# Shaping a minibinder against a methyltransferase domain

The target is a methyltransferase type 11 domain-containing protein from Eubacteriales, and the sequence used here may represent one domain of it. Its binding site comprises two strands, their adjoining loops and some helical surface.

Target sequence: MWQRKKNPKLKVRLGEFLKIPYDNKTFDIIVSTYAFHHLDDKEKIIAIGELIRVLKDNGKIVIGDLMFENEEAKDRLFASLTKEQICEIEDEYYSSIDFLQKEFKKYNKTISYTQIDYINFIIEVI

Starting minibinder, 65 residues: SRKILIIDRPLFIDRSKINDKDLVDVKQLSDKKAEFTYEDGSKKIVSSKGKKGKPPVPIIVVIEN

The predicted pose of the binder on its target:
Amino acid sequence: MWQRKKNPKLKVRLGEFLKIPYDNKTFDIIVSTYAFHHLDDKEKIIAIGELIRVLKDNGKIVIGDLMFENEEAKDRLFASLTKEQICEIEDEYYSSIDFLQKEFKKYNKTISYTQIDYINFIIEVI
Amino acid sequence: SRKILIIDRPLFIDRSKINDKDLVDVKQLSDKKAEFTYEDGSKKIVSSKGKKGKPPVPIIVVIEN
């Protein structure tokens, strides 16, 4: 979805989600796309801590990713999929909105979310 | 004015095979394959064959203004 294109103002580097290579309170806005579903819950907790660490006070985090709104939505989706499609989804660690709300609340952050399609969400953390 | 960090989808490629000096763009072709573009306009495709023994930590591409 988000495309990286050459821009004279943009700097590209490689890093680790569990150890983001920047100082504390560096960024006003952090955007993460299609990364969280590769992390298990323990890794997600560490990654959230790193996002909060590099975020300025009053900064905003935006996460676009493969998610389920809740267990009921997951069950409805699975009822419409083939077994092969279900296996592919279950090989990943799609976040639930409830989990993300709980983890970000530990840092006094609240989330709002928008469902883009059946499994794609954008959340804002403020 | 605002400082923005963009964290793109992770790559599962051995970091030792990637030169990040003067890197200006990364185009992900798959989770194990990407095209790296450098300041001189040169491009290099790096891939992992998906051998057993996954990279222990996935590489993320970070972009800052």
């Amino acid at each position: 979805m988000w495309q990286r294109k050459k821009n004279p103002k943009l700097k590209v580097r490689l890093g680790e989600f569990l150890k983001i290579p920047y100082d504390n309170k560096t960024f006003d806005i952090i955007v993460s796309t299609y990364a969280f579903h590769h992390l298990d819950d323990k890794e997600k907790i560490i990654a959230i801590g790193e996002l909060i660490r590099v975020l300025k006070d009053n900064g905003k985090i935006v996460i676009g990713d493969l998610m389920f709104e809740n267990e009921e939505a997951k069950d409805r989706l699975f009822a419409s999929l083939t077994k092969e499609q279900i296996c592919e989804i279950e090989d990943e660690y799609y976040s639930s909105i409830d989990f993300l709300q709980k983890e970000f609340k530990k840092y006094n952050k609240t989330i709002s979310y928008t469902q883009i399609d059946y499994i794609n969400f954008i959340i804002e953390v403020i | 004015s605002r400082k923005i960090l963009i964290i793109d989808r992770p790559l599962f490629i051995d970091r030792s095979k990637i030169n990040d000096k003067d890197l200006v763009d990364v185009k992900q072709l798959s989770d194990k394959k990407a095209e790296f573009t450098y300041e001189d306009g040169s491009k290099k495709i790096v891939s992992s064959k998906g051998k057993k023994g996954k990279p222990p930590v996935p590489i993320i591409v970070v972009i800052e203004n």

The binder's first strand pairs through backbone hydrogen bonds with the target strand running from I29 to T33. Its fifth strand lies along target K11 to G15, while its loops reach target L14 and H38. Each trial alters the best design so far, called the parent, and is compared with it. All structures and effects described here are computed rather than measured, with each variant judged at its predicted interface.

## The flank around target L14

Trial 1 makes the change R15E, and the variant is predicted to bind worse. In the parent, this loop arginine rests against target L14 and forms a hydrogen bond to its backbone. Glutamate keeps no steady contact, probably because it is shorter and cannot donate a hydrogen bond. Binder D20 picks up a bond to the same residue's backbone and binder P56 meets target H38, but these gains do not compensate.

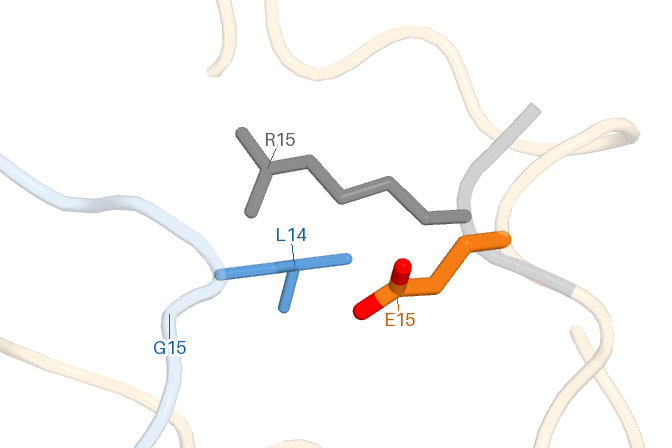
The binder change R15E is shown near target L14 and G15, with the old side chain gray, the new one orange and target residues blue. These views use one predicted model apiece and draw its polar contacts as dashes; only those that persist from model to model count as bonds in the text.

In trial 2, D20V is expected to reduce affinity. Both aspartate and valine only graze target L14 from this loop position, but the variant loses the packing of binder R15 against that leucine. A branched, nonpolar side chain may disturb the surrounding loop.

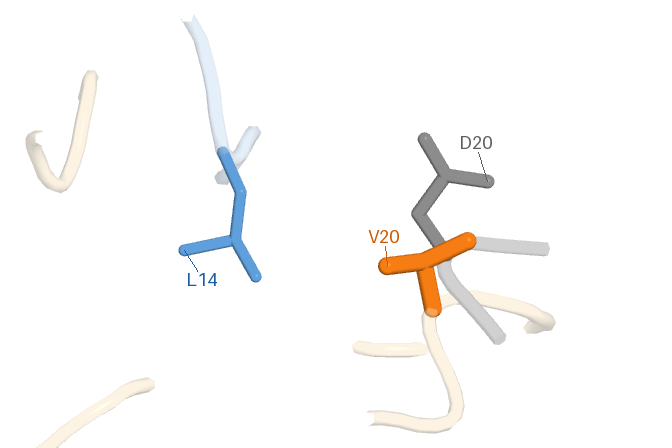
Binder D20V is shown beside target L14.

Trial 3 places serine at the same position, D20S, and computed binding is essentially unchanged. The contact with target L14 remains marginal. Taken with the valine result, this suggests that a small polar residue suits the position and that its negative charge is dispensable. The parent keeps D20.

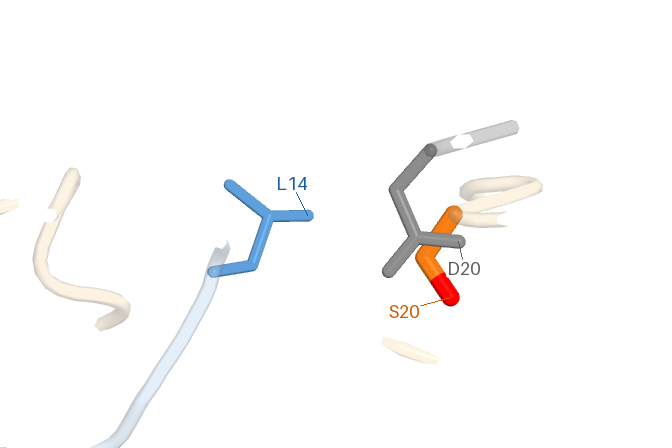
Binder D20S is shown beside target L14.

With V26E in trial 4, the modelled interface deteriorates sharply. V26 lies in the binder's second strand and only brushes target V12, yet the variant cannot be placed reliably on the target. So slight a contact does not explain the loss. One possibility is that a charge here disrupts the nonpolar packing that supports the binding face.

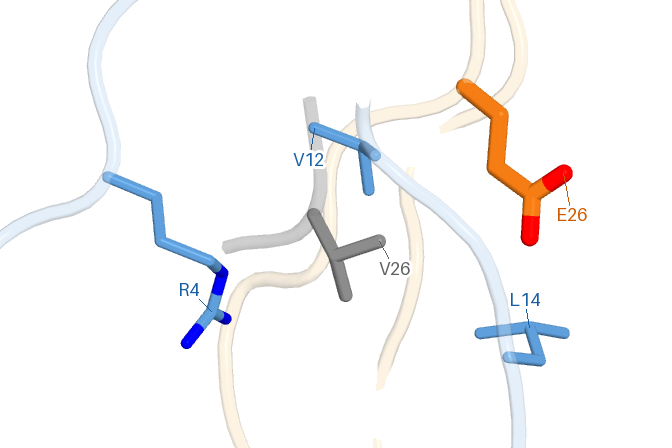
The V26E variant is laid onto the parent's pose, near target R4, V12 and L14.

## The first strand and the loops near target F17 and H38

Trial 5, K3L, leaves predicted affinity about where it was. Leucine preserves the first strand's backbone hydrogen bonds to target D28 and I29 and still lies against F27, although contact with target T26 disappears. This position seems to contribute mainly through its backbone, which either residue can supply. The change is not retained.

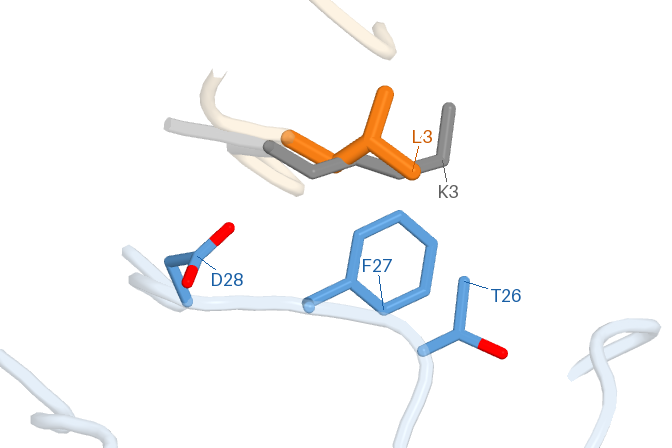
Binder K3L appears with target T26, F27 and D28.

Trial 6 introduces F12Y, which is expected to enhance affinity. The loop phenylalanine already sits against target H38, and tyrosine keeps that contact while adding a hydrogen bond to the histidine. A ring bearing a hydroxyl plausibly suits a partner that is both aromatic and polar. Elsewhere, binder P10 gains contact with target F17, and binder D20 meets target R13 and bonds to the backbone of L14. This variant becomes the parent.

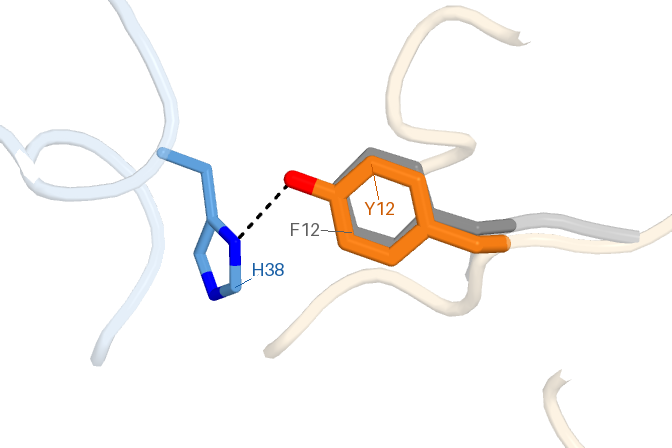
Binder F12Y is shown next to target H38.

In trial 7, P58L makes computed binding go down. In the current parent, the binder's C-terminal segment sits two residues along from its starting register, so loop residue P58 now bonds to the backbone of target G15 and lies against G15, E16 and F17. Leucine preserves these contacts, but binder P10 and P56 both lose touch with target F17. The rigid proline ring may help hold the neighbouring loops in place.

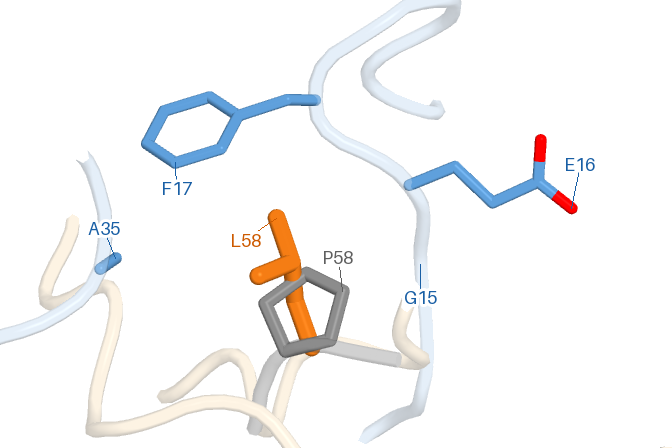
Binder P58L appears with target G15, E16, F17 and A35.

Trial 8 tests I7Y, and the result is expected to be a much weaker binder. Isoleucine, in the first strand, touches target F17 and pairs with the backbone of V31 and T33. Tyrosine keeps these interactions and also reaches target I20 and S32, but binder K3 loses its backbone bond to target I29. The larger ring probably crowds the site and strains the strand pairing, so added contacts need not mean a better fit.

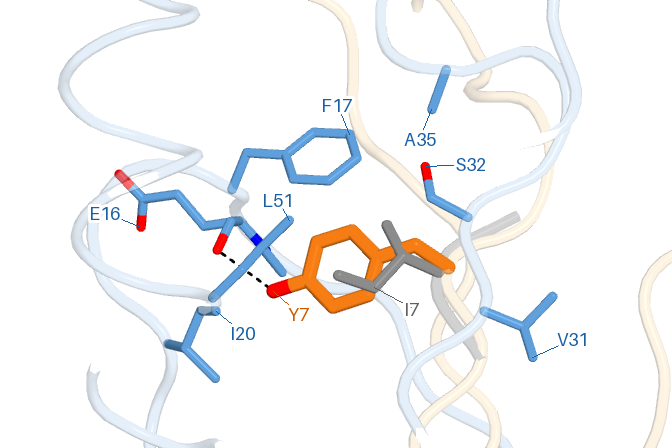
Binder I7Y is shown among target residues including F17, I20, V31 and S32.

## The paired strands and their adjoining loops

Trial 9, I63L, is predicted to bind worse. This fifth-strand side chain exchanges a contact with target W2 for contacts with L10 and V12. Farther away, binder R9 loses its backbone bond to target T33, and binder P10 and D20 lose their packing against target F17 and R13, respectively. Isoleucine branches close to the backbone and favors strand geometry, which may help seat the whole binder.

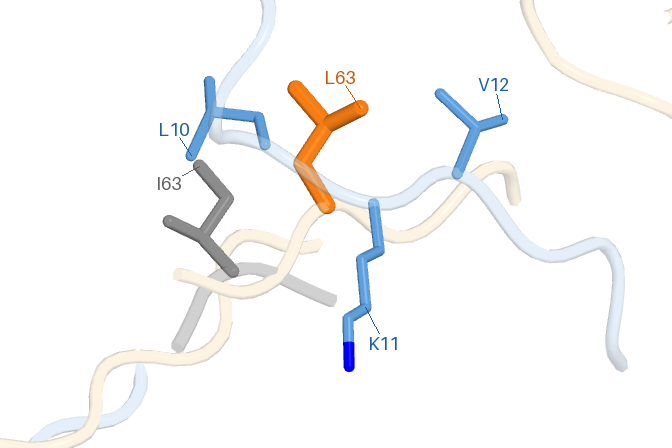
I63L is shown near target L10, K11 and V12, with the parent binder laid onto the new pose.

The change in trial 10, R9K, is expected to reduce affinity. Lysine retains both the positive charge and this loop position's backbone bond to target T33, so the local contacts offer no explanation. The losses lie elsewhere: binder P10 leaves target F17, and binder D20 gives up its interactions with target R13 and L14. Arginine may support these indirectly.

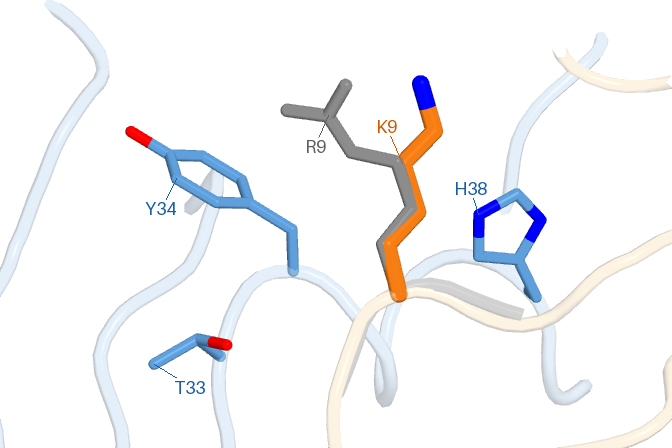
Binder R9K appears with target T33, Y34 and H38.

Trial 11 combines D8K+K54I+I60Y, and the modelled interface improves. At binder loop position 8, lysine gives up aspartate's hydrogen bond to target T33, while position 54 makes no lasting target contact before or after. In the fifth strand, Y60 keeps isoleucine's backbone pairing with target R13 and its packing against R13 and G15. It also reaches target P21 and forms a hydrogen bond to the backbone of E16. Tyrosine's length and polar tip offer an attractive explanation, but no variant separates its effect from the others. All three changes pass into the new parent.

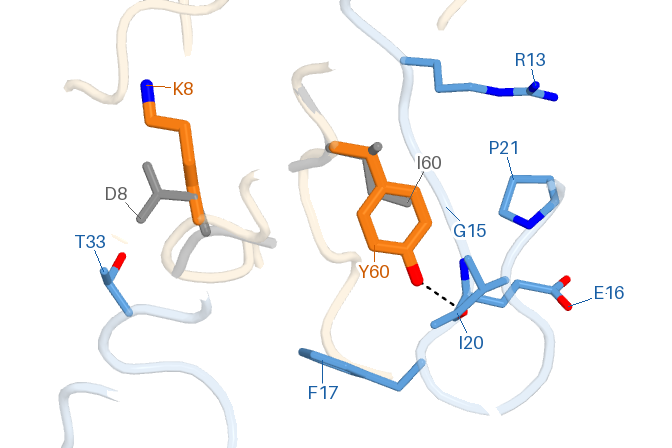
Binder I60Y and D8K are shown with target residues including R13, G15, E16, P21 and T33.

In trial 12, L5E sends computed binding steeply down. The parent's leucine lies against target F27 and I30, while its backbone pairs with I29 and V31. With glutamate, no dependable binding arrangement emerges. Burying a carboxylate among nonpolar side chains costs it its surrounding water, which probably undermines the pairing of the first strand.

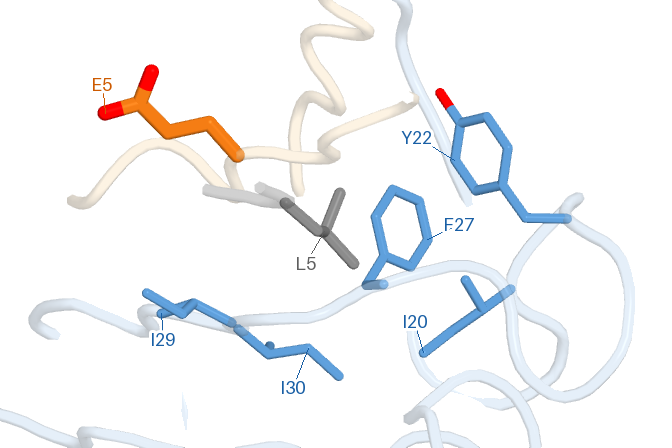
The L5E variant is laid onto the parent's pose, among target I20, Y22, F27, I29 and I30.

Trial 13 makes L23Q+I59V+V62L, a combination predicted to bind far worse. Binder residue 23 moves from target V12 to K11, and residue 59 settles against target L14. Binder V62 had paired with target K11 and touched Y22 and F27, whereas L62 pairs with R13 and touches R13, G15 and P21. The binder thus shifts, with its fifth strand in a different register. That slippage may account for the loss, although it cannot be assigned to any one change.

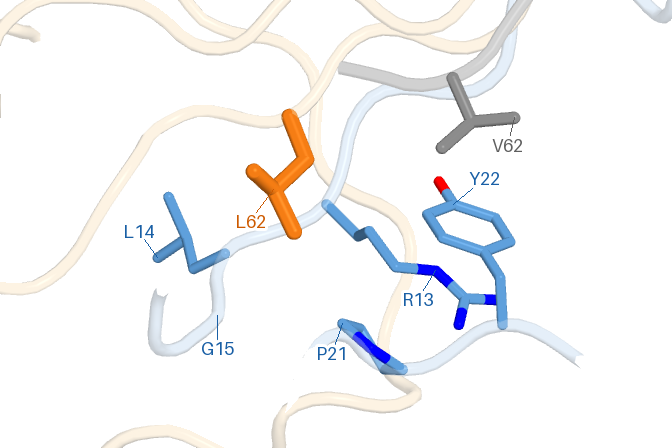
V62L is shown near target R13, L14, G15, P21 and Y22, with the parent binder laid onto the new pose.

## Along the target segment from L10 to F17

Trial 14, I7V+R15E+P56R, is expected to give a weaker binder. V7 keeps the contacts of the isoleucine it replaces. R56 stays against target F17 and trades packing against H38 for a bond to its backbone, adding a salt bridge to target E43. E15, however, loses arginine's hydrogen bond and close packing with target L14. Since R15E alone is unfavorable in trial 1, it is a likely contributor, while the effects of the other two changes remain unresolved.

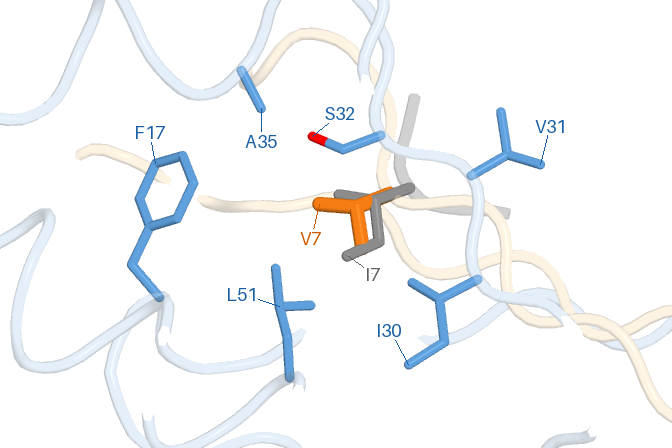
Binder I7V is shown among target residues including F17, V31 and S32.

In trial 15, D20N makes computed binding go up. Like aspartate in the parent, asparagine touches target R13 and bonds to the backbone of L14. Binder R15, meanwhile, exchanges its hydrogen bond to target L14 for packing and a salt bridge with target E16, and binder Y60 gains contact with target Y22. Removing a nearby negative charge may free the arginine. Charge removal alone seems insufficient, since serine and valine bring no benefit in the starting design; asparagine also preserves aspartate's shape and a polar tip. D20N is carried forward.

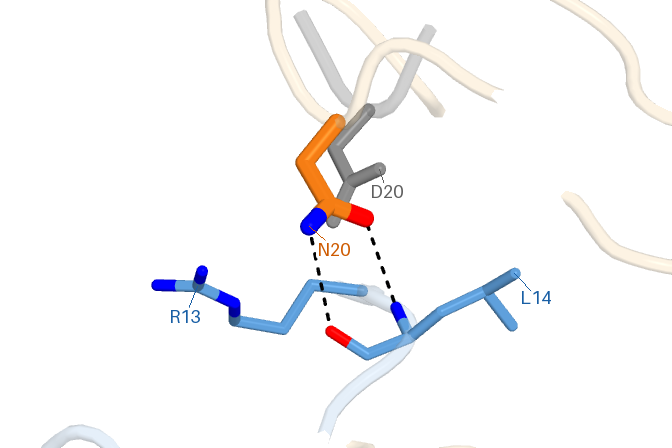
Binder D20N appears beside target R13 and L14.

Trial 16 introduces Y60K, and the modelled interface deteriorates greatly. Tyrosine pairs with target R13, lies against G15, P21 and Y22, and bonds to the backbone of E16. Lysine loses all of this and touches only target V12 as the binder shifts. A flexible, charged chain appears to be a poor substitute for a broad ring on this surface.

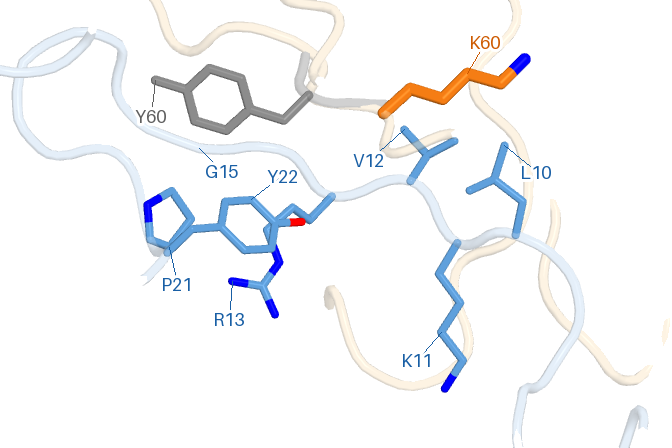
Binder Y60K is shown with target residues including V12, R13, G15, P21 and Y22.

With V61I in trial 17, predicted affinity holds about level. Either side chain rests against target L10 and V12 from the fifth strand. Both are nonpolar and branched near the backbone, and the extra carbon seems to be tolerated without adding anything useful. The parent keeps valine.

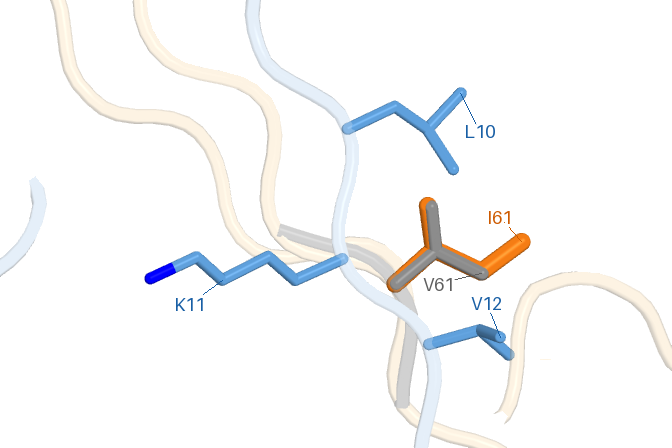
Binder V61I appears with target L10, K11 and V12.

Trial 18, P56H, is expected to reduce affinity severely. The loop proline touches both target F17 and H38, whereas histidine retains only H38, and binder R15 also loses its packing against target L14. Proline's compact ring and restricted backbone may shape this loop to fit between the two aromatic side chains.

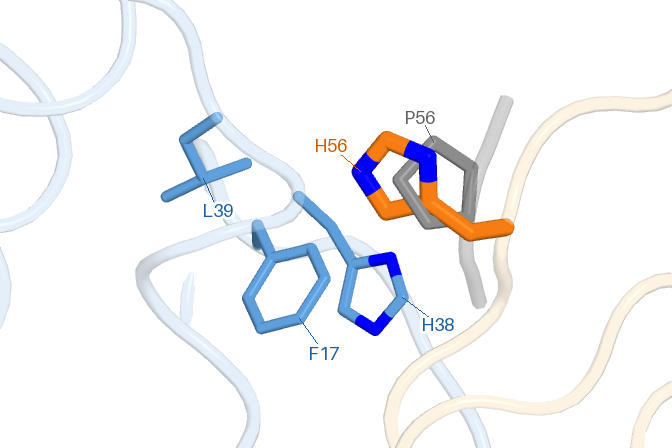
Binder P56H is shown near target F17, H38 and L39.

## The interface as a whole

The best design is the variant from trial 15, which carries D8K+F12Y+D20N+K54I+I60Y. It is predicted to bind far better than the starting design, and its interface is modelled with confidence.

Final sequence: SRKILIIKRPLYIDRSKINNKDLVDVKQLSDKKAEFTYEDGSKKIVSSKGKKGIPPVPIYVVIEN

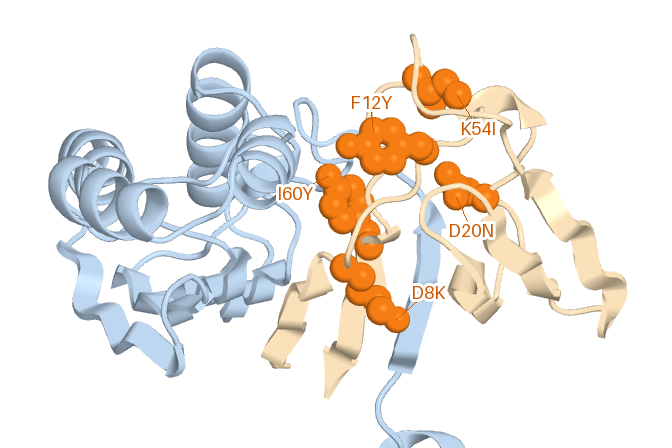
The final complex is shown with the target in pale blue, the binder in pale orange and the side chains that differ from the start as orange spheres.

The predictions favor a binder that pairs with both target strands. Binder positions 3, 5, 7 and 9 bond to the backbone from target D28 to T33, while positions 58, 60, 62 and 64 bond to target G15, R13, K11 and K9. Nonpolar side chains of moderate size accompany this pairing: leucine at 5 against target F27 and I30, isoleucine at 7, valine or isoleucine at 61, and isoleucine at 63. Valine at 62 lies against target Y22 and F27, although it is never tested alone.

Around these strands, the models favor tyrosine at binder position 12, beside target H38, and at 60, beside target P21 and E16, where each combines packing with hydrogen bonding. They also favor arginine at 15 and asparagine at 20 along target R13 to E16, and prolines at 56 and 58 near target F17. They disfavor glutamate at binder positions 5, 15 and 26, a bulky ring at 7, valine at 20, lysine at 9 or 60, and changes that pull the fifth strand out of its final register.